Minibinder substitutions against a Rikenellaceae hemerythrin

The surface this binder covers on hemerythrin from Rikenellaceae is part helix and part loop, with aromatic and aliphatic side chains alongside several arginines. The binder is a 64-residue miniprotein that meets it with two helices joined by a loop.

Target sequence: MNKDLYIFIRWSDADYSVGIKTIDDQHKELIKYINQIYQSILDRNSKEVTPDVLANLEDYARFHFGYEEKIFNQIGYEFAEEHIAEHRAFSEKIEQFKEGIAKGHDVIFSITNYLRDWLRTHIQKEDRKYAPEFQKLGIK

Starting binder: QRRRRKLSREEREDLREFLEGMEEIMEYFKEQMKNEENREELEEVYKIMEEIYEEYKEELEESQ

Backbone model:
């Protein structure tokens, strides 16, 4: 019960590593929150758990996005505007989920669907794009 | 007896997508169960996932 293996999105370097330990560690933290939401479905307590986990995920995502955006500004990263727009879209979607919950809507499947797809697309496409630039600066 | 609320079109689409995601996760667990390490824990979680999957699959089928 305390293994990475109930982990519905399991970390592997092949699937998720961008080659930068600091970023990989931040992605592992995001995956942890997403897996907590999946676990709540298996535990049949998602209505009790999801609001707090979603808030923690949102706070950590804001930290992670801020970390990336600060470096984008420092180096003038070519695709910064596109990447920041994706960060904004994520934040807007999380707020929509929070509104749905507050109105009593059952959105748990929408939440898990969105987060799984977003995590894969964001890490595997967008964050990997900046990895060479971050590595040239010695970011680890 | 109170009739169960039928799922909206959007709710059915979300549930279908969730079940597809669960299928991928369950297949991954099946592959990892071939690994002697953690097999017992993986089997326990897999059984729970299978129960949840079948319950929601039935709900989706009943809503169509």
């Amino acid at each position: 019960m305390n293994k990475d293996l109930y982990i519905f999105i399991r970390w592997s370097d092949a699937d998720y590593s961008v080659g930068i330990k600091t970023i990989d560690d931040q992605h592992k933290e995001l995956i942890k929150y997403i897996n907590q939401i999946y676990q709540s479905i298996l535990d049949r307590n998602s209505k009790e758990v999801t609001p707090d986990v979603l808030a923690n995920l949102e706070d950590y995502a804001r930290f992670h996005f801020g970390y990336e955006e600060k470096i984008f500004n420092q180096i003038g990263y070519e695709f910064a505007e596109e990447h920041i727009a994706e960060h904004r879209a994520f934040s807007e979607k999380i707020e929509q989920f929070k509104e749905g919950i507050a109105k009593g809507h059952d959105v748990i499947f929408s939440i898990t669907n969105y987060l799984r797809d977003w995590l894969r697309t964001h890490i595997q496409k967008e964050d990997r794009k900046y990895a060479p630039e971050f590595q040239k600066l010695g970011i680890k | 007896q109170r009739r169960r609320r039928k799922l909206s079109r959007e709710e059915r689409e979300d549930l279908r997508e969730f079940l597809e995601g669960m299928e991928e996760i369950m297949e991954y667990f099946k592959e990892q169960m071939k690994n002697e390490e953690n097999r017992e824990e993986l089997e326990e979680v897999y059984k729970i996932m299978e129960e949840i999957y079948e319950e929601y699959k039935e709900e989706l089928e009943e809503s169509q």

At the start, binder helix 1 sets Phe18 against target Tyr38, Ile41 and Phe109, and pairs Glu24 with target Arg116 and Arg120. Helix 2 lies along target Tyr6, Leu42 and Arg44.

Every structure and effect on binding here comes from computation, not experiment. Each round modifies the parent sequence, meaning the best design so far, and its substitutions are carried forward only if they improve on it.

1. Glu41 to Arg with Glu55 to Ala: predicted affinity worsens. In the parent sequence, both sit on helix 2, where Glu41 grazes target Met1 and Tyr6 and Glu55 forms a salt bridge with target Arg44. Alanine cannot keep that bridge, but the variant has no reliable modelled placement, and the two effects cannot be separated.

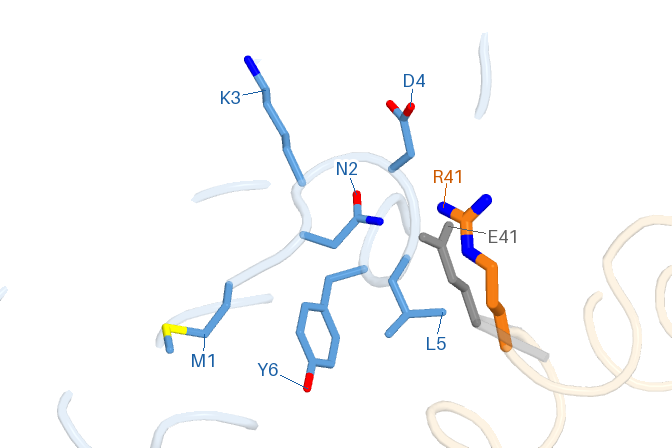
Glu41 to Arg, with the old side chain gray, the new one orange and target residues Met1 through Tyr6 blue. Only one of the repeated predictions is pictured each time, with dashes for its possible hydrogen bonds; some don't hold up in repeat predictions, and the text doesn't count them.

2. Calculations indicate that Ile48 to Val is neutral toward complex formation. Either side chain rests against target Leu42 from helix 2, so the extra carbon of isoleucine seems dispensable. Ile48 stays.

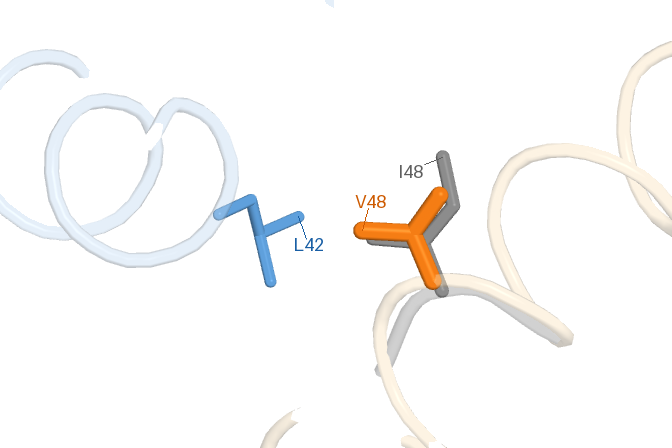
Ile48 to Val beside target Leu42.

3. Glu41 to Asp is predicted to weaken affinity. Glutamate only just reaches target Met1 and Tyr6, and aspartate offers the same charge on a shorter arm. Reach may therefore matter, though the variant cannot be placed well enough to check.

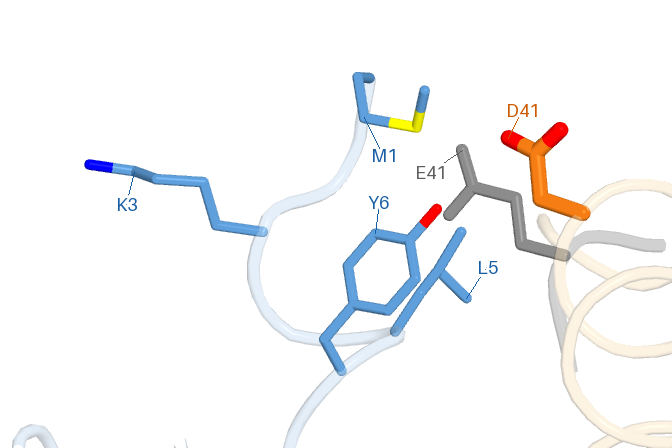
Glu41 to Asp near target Met1, Lys3, Leu5 and Tyr6.

4. The predicted effect of Asp14 to Glu is weaker binding. On helix 1, aspartate hydrogen bonds to target Ser110 and has a backbone hydrogen bond with target Asn113. Glutamate trades the Ser110 bond for another to Asn113, while binder Phe18 loses contact with target Tyr38. The longer side chain may disturb the nearby packing.

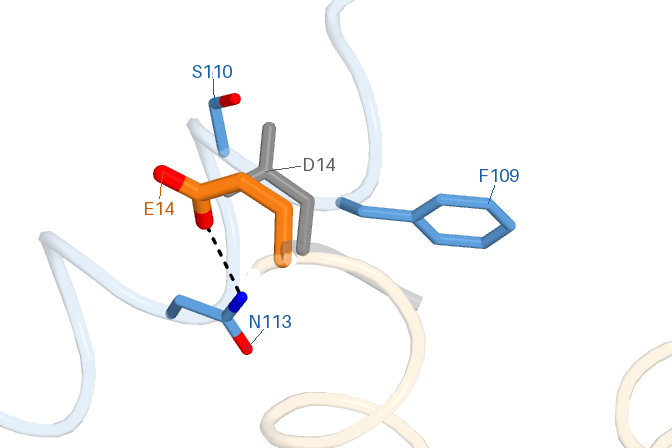
Asp14 to Glu with target Phe109, Ser110 and Asn113.

5. Val45 to Phe: predicted affinity falls sharply. Valine on helix 2 sits against target Tyr6, and the variant yields no trustworthy arrangement of the complex. Plausibly, a phenyl ring is too large for a space that suits valine.

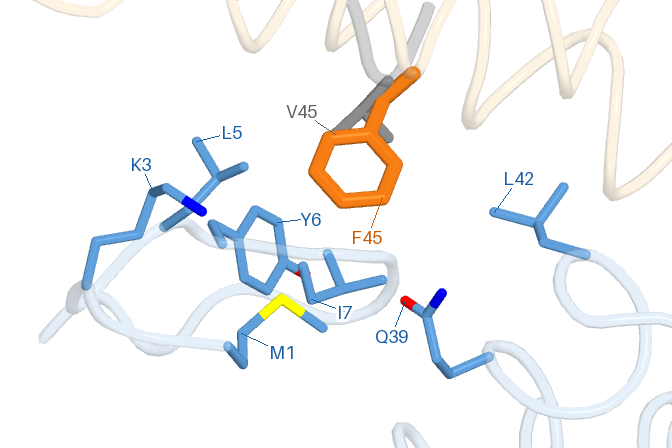
Val45 to Phe among target residues including Leu5, Tyr6, Gln39 and Leu42.

6. Calculations indicate that Phe18 to Thr strongly disfavors complex formation. The ring normally lies against target Tyr38, Ile41 and Phe109. Small, polar threonine probably cannot cover that hydrophobic patch, although its own contacts are too uncertain to describe.

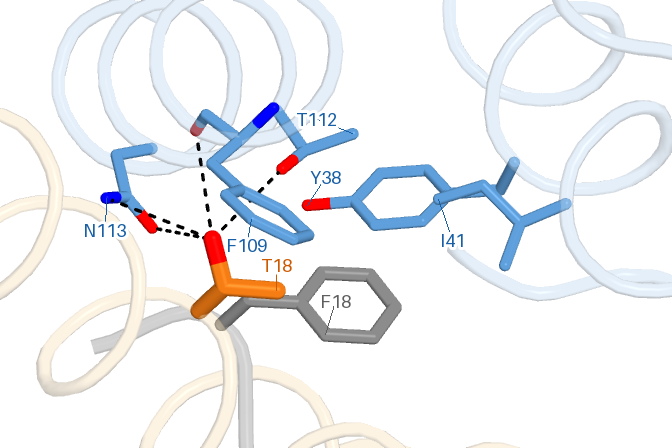
Phe18 to Thr with target Tyr38, Ile41, Phe109, Thr112 and Asn113.

7. Met49 to Gln is predicted to improve affinity greatly. This helix 2 position keeps its contact with target Leu42 and gains a hydrogen bond to target Tyr38. Binder Phe18 also picks up target Phe8 and Thr112, and binder Met22 meets target Tyr38. An amide of similar length to methionine appears to satisfy the tyrosine hydroxyl and help helix 1 settle. Gln49 joins the parent sequence.

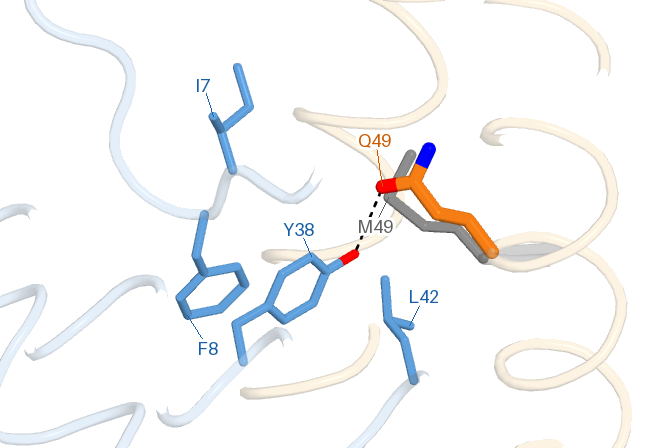
Met49 to Gln with target Ile7, Phe8, Tyr38 and Leu42.

8. Asp14 to Ala is predicted to leave binding about the same. Alanine gives up target Ser110, touches target Phe109 and retains the backbone hydrogen bond with target Asn113. The Ser110 bond thus looks replaceable, suggesting that its loss alone does not explain round 4. Asp14 stays.

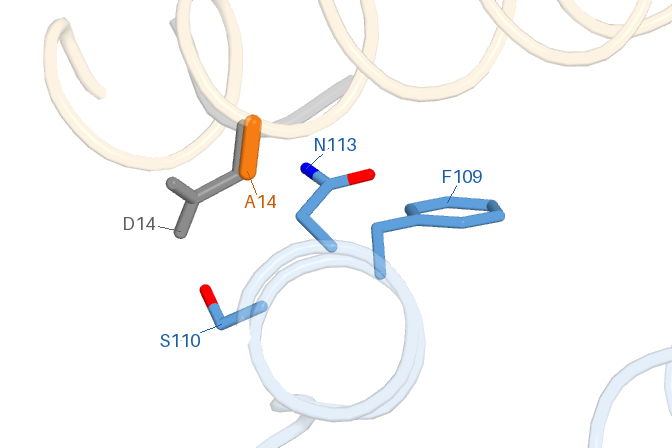
Asp14 to Ala beside target Phe109, Ser110 and Asn113.

9. Asp14 to Glu with Glu44 to Met: computed affinity is much worse. Glu14 again swaps its hydrogen bond from target Ser110 to Asn113, while position 44 on helix 2 leaves target Met1 and only brushes Leu5. Despite some new contacts elsewhere, binder Phe18 loses target Phe8 and Thr112. That echoes round 4, but Met44 may share the blame.

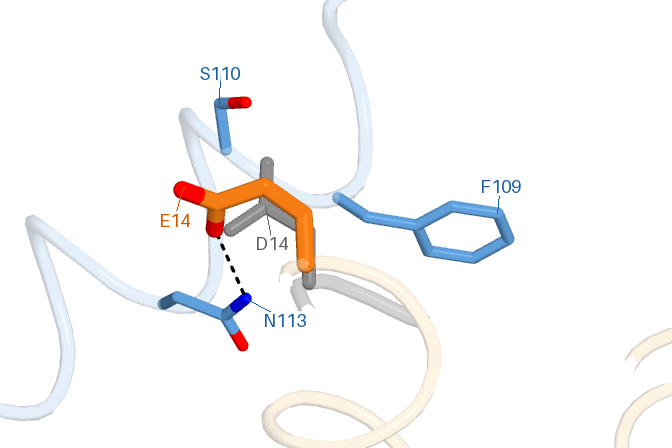
Asp14 to Glu near target Phe109, Ser110 and Asn113.

10. Calculations indicate that Glu41 to Asp, now alongside Gln49, strongly disfavors complex formation. In this parent sequence, Glu41 hydrogen bonds to target Asn2 and lies against Asn2 and Leu5. Aspartate hardly reaches either, and binder Phe18 and Met22 lose target Phe8 and Tyr38, respectively. With charge unchanged, length is the likely issue.

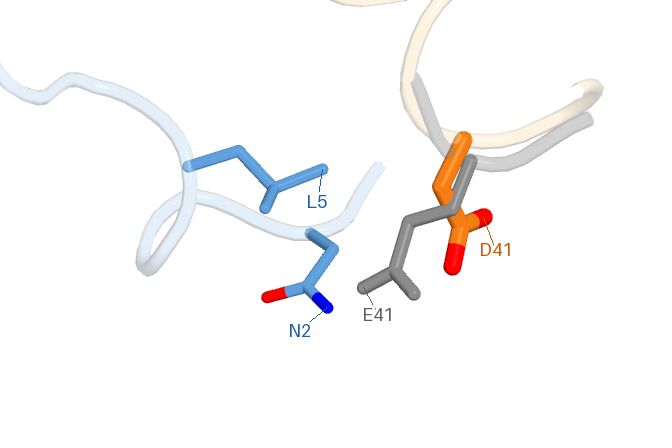
Glu41 to Asp with target Asn2 and Leu5.

11. Leu15 to Phe is predicted to weaken affinity severely. Both residues contact target Phe109 from helix 1, but helix 2 contacts shift: binder Tyr56 gains target Ile41, while binder Gln49 loses target Leu42 and binder Leu42 loses target Leu5. The larger ring may change how the whole binder sits.

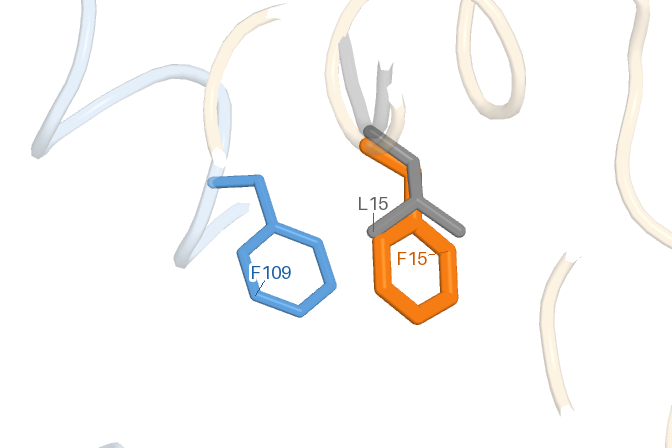
Leu15 to Phe beside target Phe109.

12. The predicted effect of Asn38 to Arg is stronger binding. Asparagine in the binder's loop has no consistent partner, whereas arginine lightly touches target Leu5, and binder Ile25 gains target Ile7. These small changes do not clearly explain the improvement. Arg38 is carried forward.

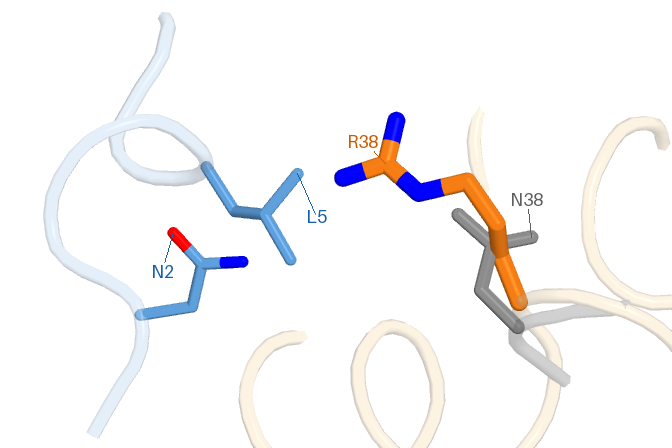
Asn38 to Arg near target Asn2 and Leu5.

13. Leu15 to Val with Phe18 to Met: predicted affinity drops steeply. Both original residues contact target Phe109, and Phe18 also covers target Phe8, Tyr38, Ile41 and Thr112. No dependable model of the complex emerges. Losing the ring is a reasonable suspect given round 6, but the shorter valine could contribute too.

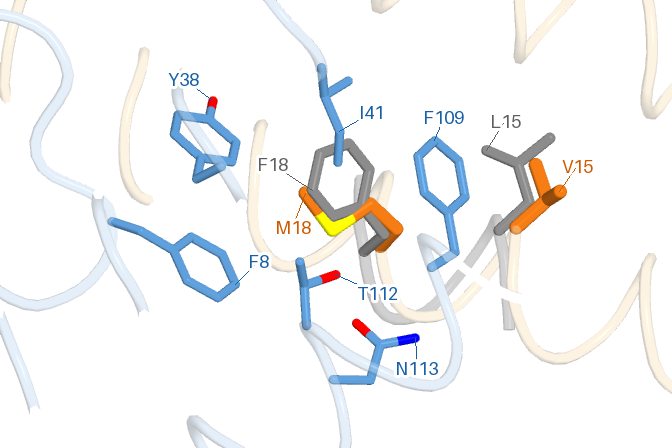
Leu15 to Val and Phe18 to Met with target residues including Phe8, Tyr38, Ile41 and Phe109.

14. Calculations indicate that Gly21 to Ala is neutral toward complex formation. Glycine on helix 1 skims target Phe8 and Arg116, and the added methyl makes fuller contact with Phe8. However, binder Glu24 loses its salt bridge to target Arg120, and binder Ile25 trades target Ile7 for Tyr38. Gains and losses may cancel, and Gly21 stays.

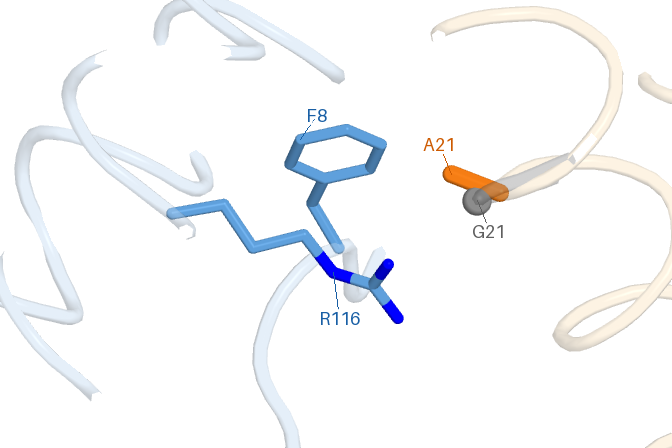
Gly21 to Ala with target Phe8 and Arg116.

15. Binder Leu42 to Val is predicted to weaken affinity greatly. Leucine on helix 2 rests against target Leu5, which the shorter, beta-branched valine scarcely reaches, and binder Ile25 loses target Ile7. Binder Arg38 gains contact with target Leu5 and a salt bridge to Asp4, apparently without making up for the lost packing.

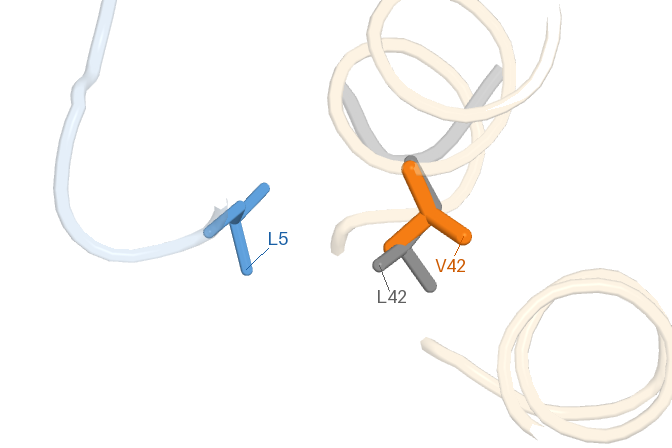
Binder Leu42 to Val beside target Leu5.

16. The expected effect of binder Leu42 to His is essentially unchanged binding. Histidine maintains the packing against target Leu5, and binder Arg38 again engages target Asp4 and Leu5. Set beside valine, this suggests that reaching Leu5 matters more than being aliphatic. The parent sequence keeps leucine.

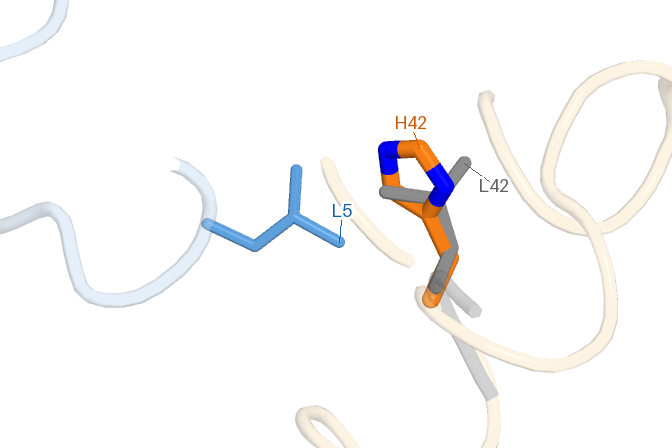
Binder Leu42 to His beside target Leu5.

17. Ile25 to Met with Tyr28 to His: modelled affinity is far worse. On helix 1, methionine keeps target Phe8 but exchanges Ile7 for Tyr38. Tyrosine lies against target Arg10, which the smaller histidine only grazes. Either substitution could loosen the hold on the target's N-terminal loop.

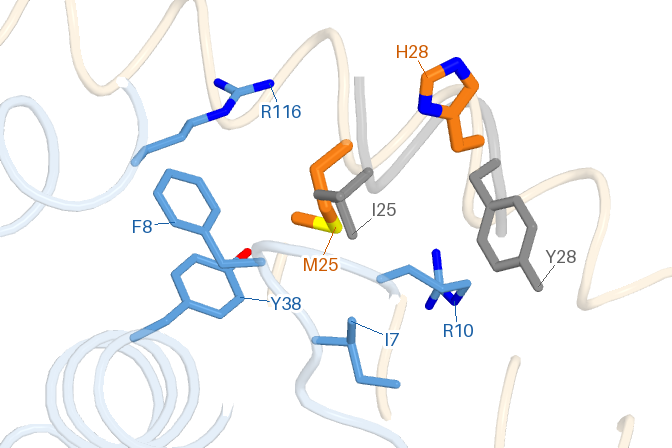
Ile25 to Met and Tyr28 to His with target Ile7, Phe8, Arg10, Tyr38 and Arg116.

18. Calculations indicate that Phe18 to Leu with Tyr56 to Ile strongly disfavors complex formation. The original rings, one from each helix, both meet target Phe109. Hydrophobic character alone seems insufficient for this pair, but the variant's placement is uncertain and neither substitution is tested alone.

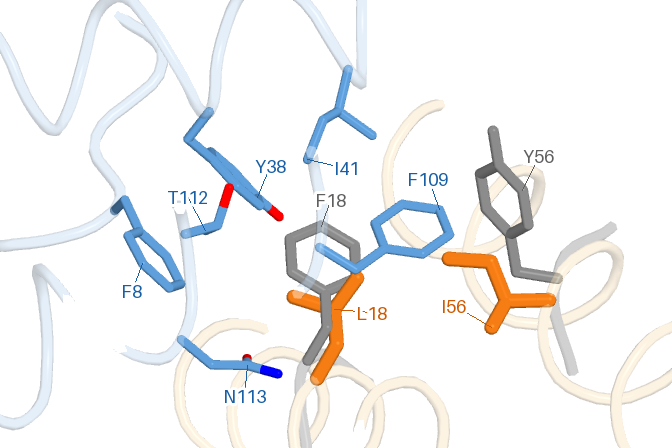
Phe18 to Leu and Tyr56 to Ile with target residues including Phe8, Tyr38, Ile41 and Phe109.

19. Phe29 to Tyr with Gln32 to Trp is predicted to improve affinity. On helix 1 of the parent sequence, Phe29 only brushes target Leu5 and Gln32 has no steady partner. Tyr29 hydrogen bonds to the backbone of target Leu5 and Ile7 and rests on Ile7, while Trp32 covers both residues. Binder Arg38 also engages target Asp4 and Leu5. A hydroxyl and a broad ring plausibly suit a loop exposing both backbone and hydrophobic side chains, though their contributions cannot be separated. Both are kept.

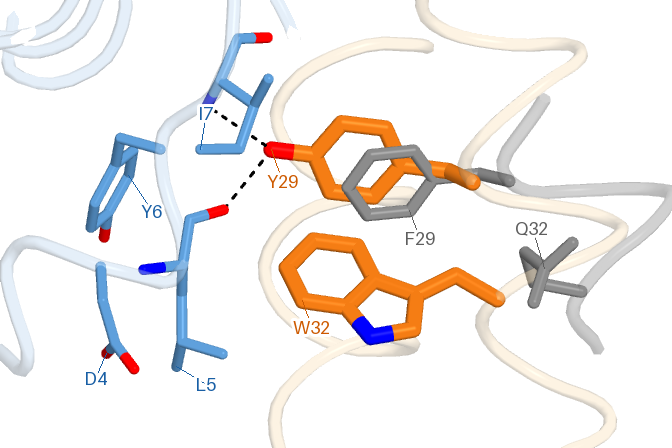
Phe29 to Tyr and Gln32 to Trp with target Asp4, Leu5, Tyr6 and Ile7.

The best design overall comes from round 19 and combines Phe29 to Tyr, Gln32 to Trp, Asn38 to Arg and Met49 to Gln. Its predicted binding is far better than that of the starting binder, and its interface is modelled with confidence.

Final binder: QRRRRKLSREEREDLREFLEGMEEIMEYYKEWMKNEERREELEEVYKIQEEIYEEYKEELEESQ

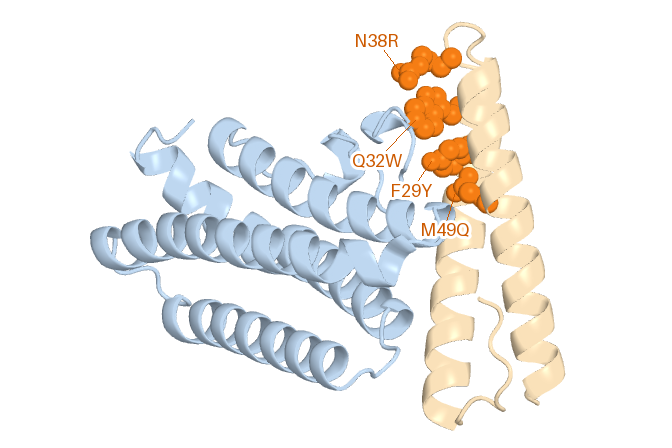
The whole final complex, with the target pale blue, the binder pale orange and side chains that differ from the start as orange spheres.

For this target, the predictions favor a hydrophobic center built on binder Phe18, covering target Phe8, Tyr38, Ile41, Phe109 and Thr112, with binder Leu15 and Tyr56 also against Phe109. Beside it, they favor glutamine at binder position 49 as a hydrogen bond partner for target Tyr38. Binder Glu24 and Glu55 supply acidic partners for the target's arginines, although neither is tested alone.

Along the target's N-terminal loop, the predictions favor binder Tyr29 and Trp32 as a pair, arginine at 38, the reach of glutamate at 41, and leucine or histidine at 42, with Ile25 and Tyr28 retained. The binder tolerates alanine at 14 or 21 and valine at 48. The predictions argue against removing the ring at 18, putting phenylalanine at 15 or 45, lengthening Asp14 to glutamate, or shortening the side chains at 41 and 42.